# Fitting a helical minibinder to a Halomonas DUF1654 protein

The site on this DUF1654 domain-containing protein from Halomonas poses a mixed chemical problem: valine, isoleucine and leucine side chains lie among glutamines, an asparagine and charged residues. A binder has to cover the nonpolar surface without stranding the polar groups beside it. All structures and outcomes here came from computation, and no affinity was measured.

Target sequence: MSKSYEQLVKSVQKEIGSPGAQSNQCVEIRQRDDDSADDWARMLEDLGTVENGIMIPLDDTAEHIRLLCNPEESMA

Starting minibinder, 86 residues: SLAEEARERAAIGWYSFILDFTVATFQPDASEKEVEEELEYLRNLAIEMGISKKNIDRMLKEFRRRIEEKMRKAKEEAAAEGGGSN

Folding the sequences together gives this model.
Amino acid sequence: MSKSYEQLVKSVQKEIGSPGAQSNQCVEIRQRDDDSADDWARMLEDLGTVENGIMIPLDDTAEHIRLLCNPEESMA
Amino acid sequence: SLAEEARERAAIGWYSFILDFTVATFQPDASEKEVEEELEYLRNLAIEMGISKKNIDRMLKEFRRRIEEKMRKAKEEAAAEGGGSN
Repeated sequence: MSKSYEQLVKSVQKEIGSPGAQSNQCVEIRQRDDDSADDWARMLEDLGTVENGIMIPLDDTAEHIRLLCNPEESMA
Repeated sequence: SLAEEARERAAIGWYSFILDFTVATFQPDASEKEVEEELEYLRNLAIEMGISKKNIDRMLKEFRRRIEEKMRKAKEEAAAEGGGSN
């Protein structure tokens, strides 16, 4: 595992655990200029395997995503 | 207080998501030292999120079990591959 991927993972962990994310009950993550496209794509694939969250791409290239940490609860 | 309980429950939900994400991204060839360092990092993160010590201990014990299982499955796969190459 490259140090750049590890740093990307840690930055995502920190963003999800931030006070702003908890306050809004959602978190938005943007690919940074220094994130490699390969690392970002790999991170998105791994994130997509997490069943207790919902990933929503906010643009066509998935450089901006929204995460919802919501249990499987009916809202209807 | 109900408000404090609801806040911790929400934080636990986010922390559970972080732990699942960390398992998904974790490389099974990590050393025992690297595992311990990740556990310390994740513990500190949960403290910042305001999660109680009891819940942190419970969730990280479960997380460690999942990581060790992932590492064991990778070792088992490597052994099966080696046995097939007699």

Every mutation was made in the binder, and each mutant was compared with the working design, the best one up to that point.

## The face of helix 1 and its flank

The mutation p.Thr25Asn changed a helix 1 residue that rested on target Tyr5, Val9 and Asp46. It came out behind in the prediction. Asparagine kept those neighbours, but binder Asp20 lost its hydrogen bond to target Asn52. The more polar amide may have suited this partly nonpolar spot poorly.

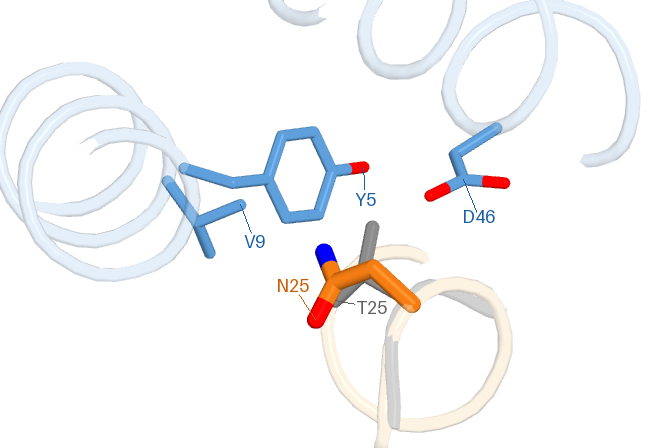
The p.Thr25Asn site with target Tyr5, Val9 and Asp46; in close-ups the old side chain is gray, the new one orange and the target blue. Here and below, any dashes link polar atoms that lie close in one sampled model; the text follows the consensus of the predictions, so the two can differ.

On helix 2, p.Leu45Tyr replaced a leucine lying against target Gln13. The prediction hardly moved, and leucine stayed. Tyrosine hydrogen-bonded to the backbone of target Gly17, but binder Tyr41 lost its bond to the backbone of target Lys10, perhaps cancelling the gain.

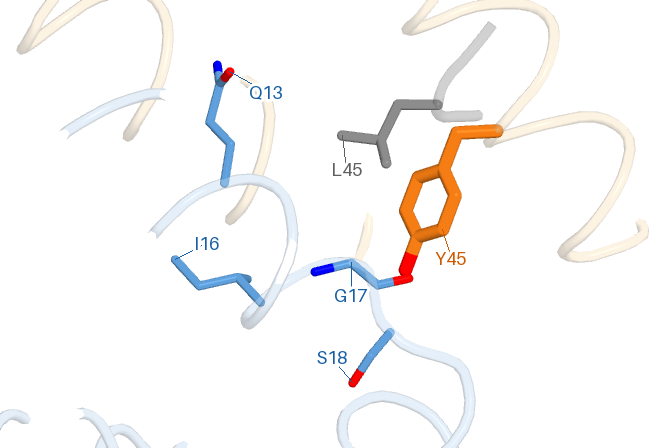
The p.Leu45Tyr site with target Gln13, Ile16 and Gly17.

Three helix 1 residues changed in p.Trp14Phe/p.Phe17Leu/p.Ile18His. All had touched target Ile16, with Trp14 also reaching target Gln22 and Gln25, Phe17 the patch around Leu47 and Leu67, and Ile18 Gln13. The combination was expected to reduce affinity. Phe14 and His18 kept similar neighbours, Leu17 reached less of the patch, and helix 2 lost hydrogen bonds to target Lys10 and Gln13. No single mutation could be blamed.

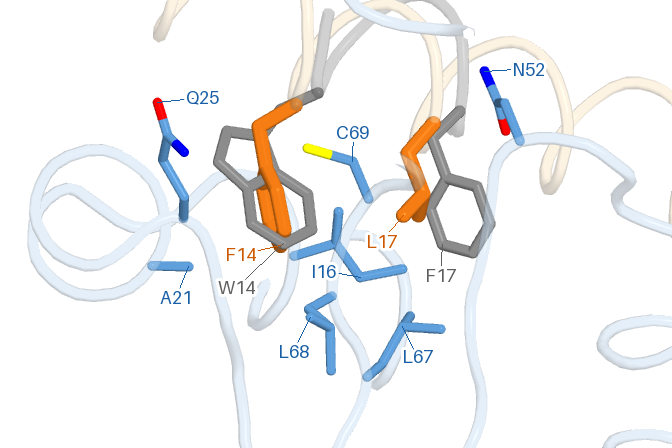
The p.Trp14Phe and p.Phe17Leu sites with target Ile16, Gln25, Leu67 and Cys69.

The mutant p.Phe17Thr/p.Phe21Met/p.Thr25Tyr altered the same Phe17, together with Phe21, which covered target Val9, Val12, Gln13, Met43 and Leu47, and Thr25 beside target Asp46. It was inferior by the score. Thr17 touched only target Val50, Met21 only Leu47, and Tyr25 lay against Tyr5 and Glu6. Uncovering so much nonpolar surface was a likely cost.

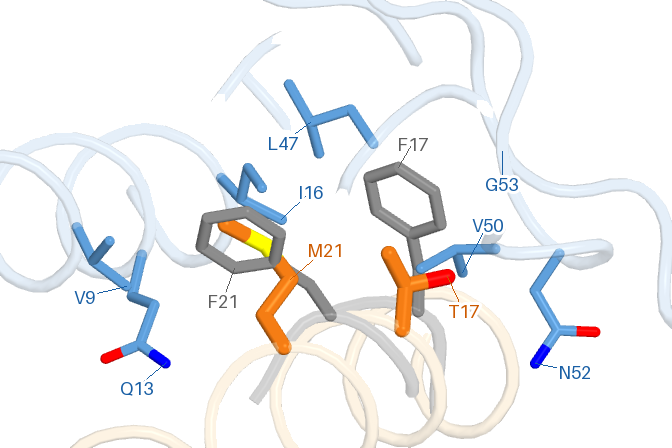
The p.Phe17Thr and p.Phe21Met sites with target Val9, Ile16, Leu47 and Val50.

## Around the perimeter

Two hydroxyl groups were removed by p.Thr25Ala/p.Tyr41Phe. Thr25 had sat on target Tyr5, Val9 and Asp46, while Tyr41 of helix 2 had touched target Gln13 and bonded to the Lys10 backbone. The pair was predicted to stabilize the complex and entered the working design. Ala25 kept the same neighbours, Phe41 gave up the bond but added target Lys14, and binder Phe21 reached target Asp46. Closer nonpolar packing may have helped, though neither mutation was isolated.

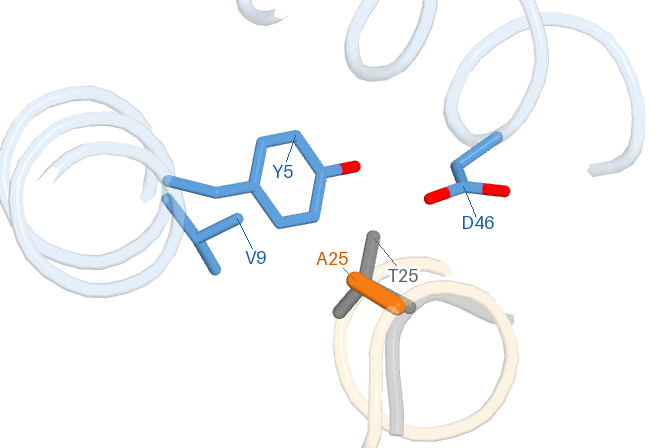
The p.Thr25Ala site with target Tyr5, Val9 and Asp46.

In the loop after helix 1, p.Gln27Pro replaced a residue touching target Met1. The mutant finished level and was set aside. Proline made the same contact, suggesting that this spot asked little of the side chain.

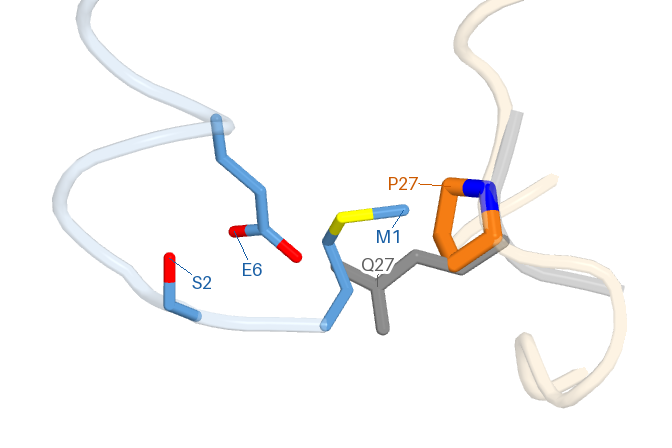
The p.Gln27Pro site with target Met1, Ser2 and Glu6.

With p.Trp14Met, a flexible chain replaced the ring that had spanned target Ile16, Gln22, Gln25, Cys26, Val27 and Cys69. This was expected to enhance affinity and was carried forward. Methionine let go of target Cys26 and Val27 but picked up Ala21. It may have settled into the space more easily than the rigid indole.

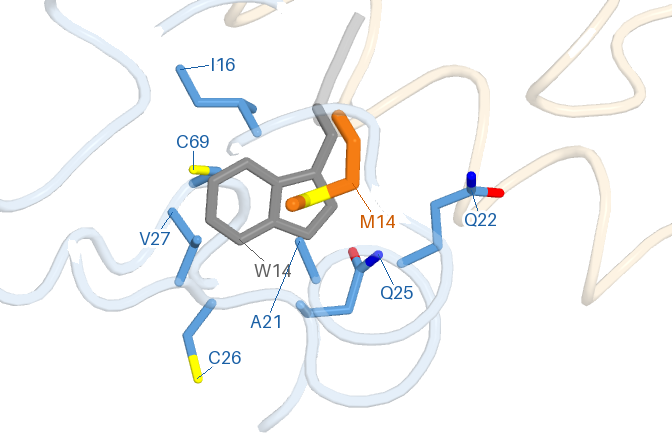
The p.Trp14Met site with target Ile16, Ala21, Gln22 and Cys69.

The double mutant p.Ala25Leu/p.Met49Leu changed the alanine beside target Tyr5, Val9 and Asp46 and a helix 2 methionine resting on target Gly17 and Gln22. It fell far behind in the prediction. Leu25 traded target Tyr5 for Met43, Leu49 scarcely reached its partners, and binder Phe17 lost target Leu47, Val50 and Gly53. Bulk at position 25 may have displaced the helix, but the shorter reach at 49 could also have mattered.

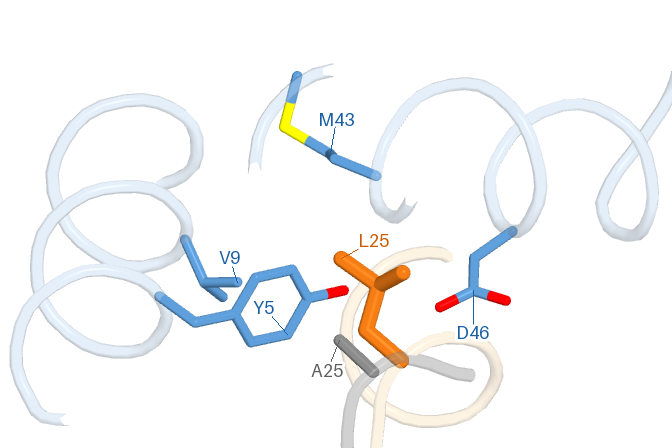
The p.Ala25Leu site with target Tyr5, Val9, Met43 and Asp46.

Next, p.Met49Glu put a charge where methionine had covered target Gly17 and Gln22. The change was expected to hurt. Glutamate kept target Gln22, adding a hydrogen bond involving backbone, but lost Gly17. A carboxylate was probably a poor substitute for nonpolar cover.

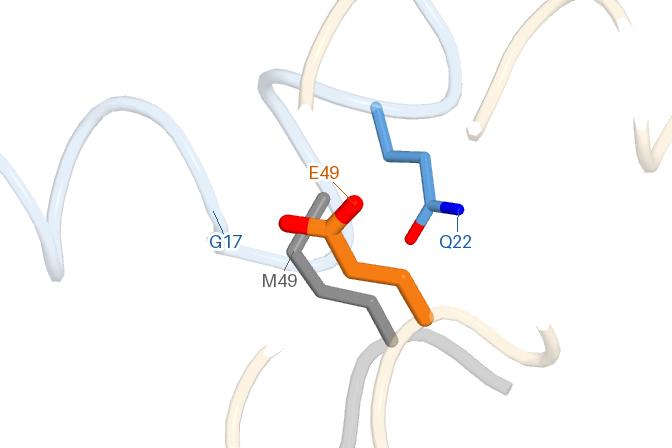
The p.Met49Glu site with target Gly17 and Gln22.

## The surface around target Cys69

In p.Ala11Tyr/p.Phe17Tyr/p.Leu45Met, the replaced residues were an alanine that grazed target Gln22, the phenylalanine on the Leu47 and Leu67 patch, and the leucine beside target Gln13. A large destabilization was predicted. Tyr11 packed against target Gln22 and Met45 added Lys14, but Tyr17 lost Leu47, Asn52 and Leu67. A hydroxyl in that nonpolar patch was a plausible cause, though it was not tested alone.

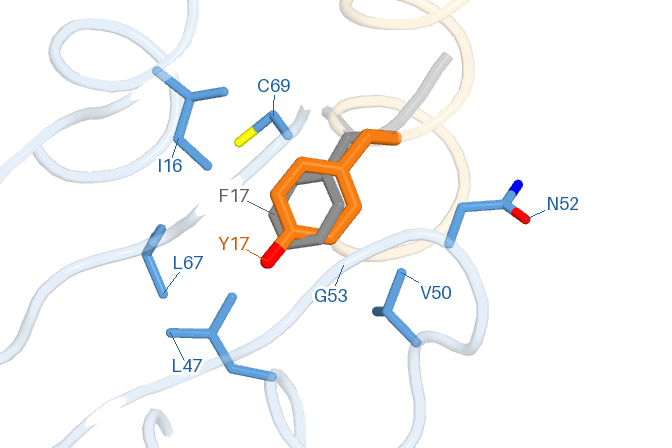
The p.Phe17Tyr site with target Ile16, Leu47, Leu67 and Cys69.

The single mutation p.Phe17Leu removed the ring that touched target Ile16, Leu47, Val50, Asn52, Gly53, Leu67 and Cys69. It came out ahead in the prediction and was kept. Leucine gave up target Leu47 and Gly53, while binder Ser16 gained a hydrogen bond to target Asn52. A smaller but still hydrophobic side chain may have let the helix seat better. The earlier setback involving Leu17 had come with other mutations and a different working design.

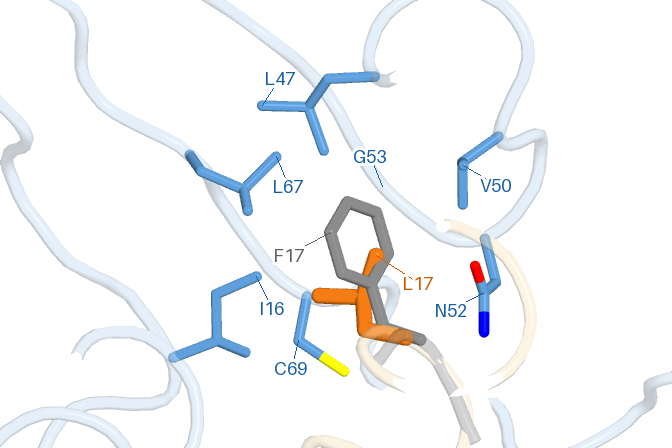
The p.Phe17Leu site with target Ile16, Val50, Asn52 and Leu67.

The mutant p.Gly13Arg/p.Asp20Asn/p.Gln27Pro spanned helix 1 and its loop. Gly13 had hardly met target Cys69, Asp20 had touched target Val50, and Gln27 by then bonded to target Arg42 and the Met1 backbone. Superior by the score, it became the working design. Arg13 hydrogen-bonded to target Gln25 and lay on Pro71, Asn20 bonded to target Asn52, and Pro27 merely touched Met1. Since proline alone had earlier been neutral, the new polar contacts were the likelier contributors.

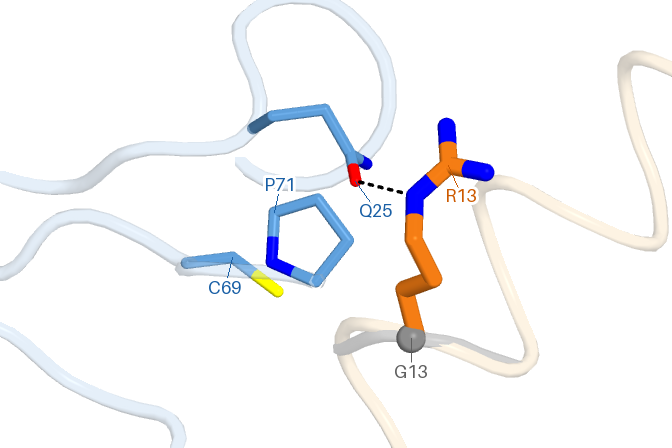
The p.Gly13Arg site with target Gln25, Cys69 and Pro71.

## The two ends of helix 1

The reversion p.Ala25Thr changed the residue then touching target Val9 and Asp46. It made no clear difference to the prediction, so alanine remained. Threonine regained target Tyr5 while a few contacts lapsed elsewhere. Either small residue seemed acceptable, hinting that Phe41 had contributed to the earlier paired gain.

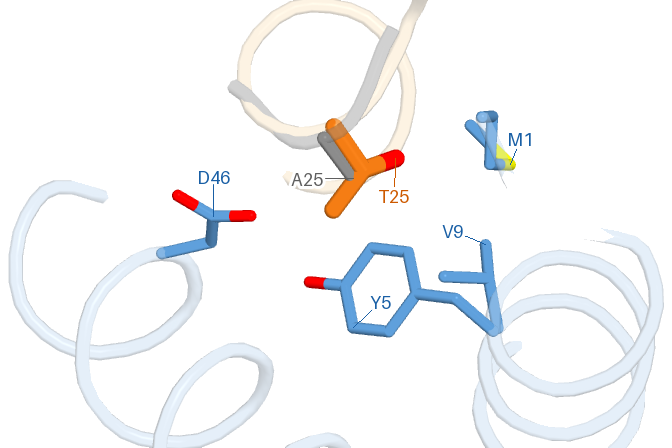
The p.Ala25Thr site with target Tyr5, Val9 and Asp46.

Toward the start of the helix, p.Ala10Leu enlarged a residue linked to target Gln25 by a backbone hydrogen bond. The mutant scored about the same and was not adopted. Leucine kept the bond and added packing on that glutamine, perhaps too peripheral to count.

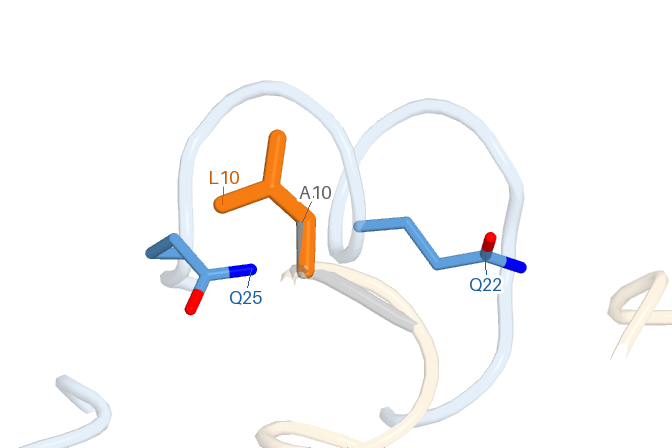
The p.Ala10Leu site with target Gln22 and Gln25.

A positive charge arrived with p.Met14Arg, where methionine had contacted target Ile16, Ala21, Gln22, Gln25 and Cys69. Affinity was expected to fall. Arginine bonded to the backbone of target Ile16 but stopped packing on that residue, and binder Arg13 lost its bond to target Gln25. The new bond apparently did not repay those losses.

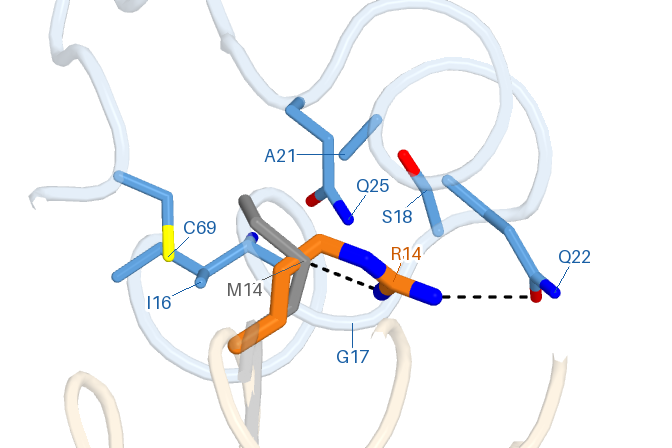
The p.Met14Arg site with target Ile16, Ala21, Gln25 and Cys69.

The pair p.Ala24Pro/p.Ala25Glu replaced two alanines against target Asp46, the second also touching Val9. It was predicted to destabilize the complex. Pro24 kept its contact, and Glu25 bonded to target Tyr5 but brought its negative charge close to Asp46. Repulsion, helix strain from proline, or both could have been responsible.

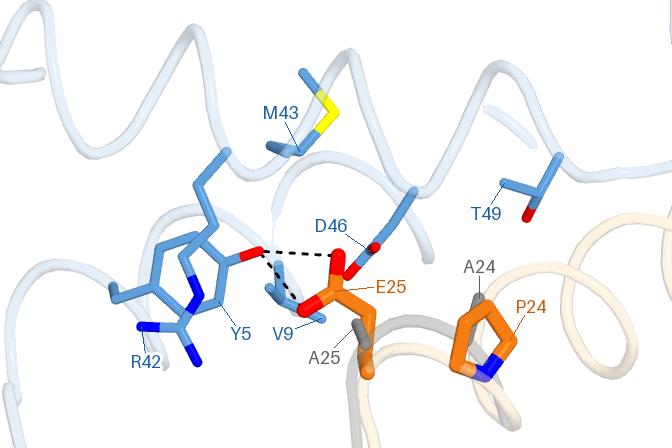
The p.Ala24Pro and p.Ala25Glu sites with target Tyr5, Val9 and Asp46.

In p.Ala10Arg/p.Met14Tyr/p.Asn20Ser, the old residues had supplied a backbone bond to target Gln25, packing around target Ile16 and Ala21, and a bond to target Asn52, respectively. This mutant trailed in the prediction. Arg10 and Ser20 lost those bonds, while Tyr14 bonded to the backbone of target Gln25 and Cys26 but left Ala21 and Gln22. The losses probably outweighed the gains, though their shares could not be separated.

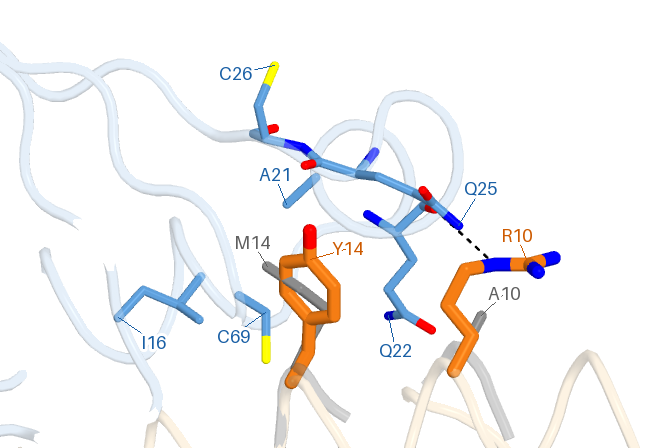
The p.Ala10Arg and p.Met14Tyr sites with target Ile16, Ala21, Gln25 and Cys26.

## What the target asked of a binder

The best design carried p.Gly13Arg/p.Trp14Met/p.Phe17Leu/p.Asp20Asn/p.Thr25Ala/p.Gln27Pro/p.Tyr41Phe and came out far ahead of the start in the prediction.

Final sequence: SLAEEARERAAIRMYSLILNFTVAAFPPDASEKEVEEELEFLRNLAIEMGISKKNIDRMLKEFRRRIEEKMRKAKEEAAAEGGGSN

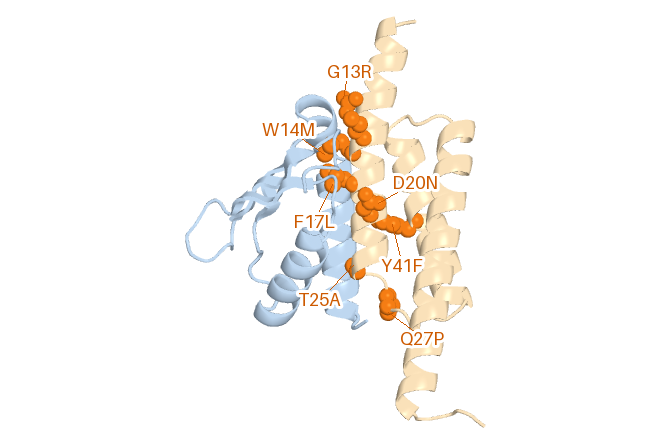
The final complex, with the target pale blue, the binder pale orange and side chains that differ from the start as orange spheres.

The predictions favored a nonpolar stripe along binder helix 1. Met14 and Leu17, each preferred to a larger aromatic residue, covered target Ile16 and Cys69, while Phe21, never varied alone, spanned target Val9, Val12, Met43 and Leu47. Position 25 suited alanine or threonine. On helix 2, the favored design had Phe41 against target Lys10, Gln13 and Lys14, and Met49 over Gly17 and Gln22.

Polar partners lay alongside that stripe: binder Arg13 for target Gln25, Ser16 and Asn20 for Asn52, and Thr22 and Glu38 for Gln13. The predictions argued against arginine at 14, glutamate at 49 and asparagine at 25. Less certainly, because the evidence came from combined mutations, they also disfavored hydroxyl-bearing residues at 17 and bulky or acidic ones at 25.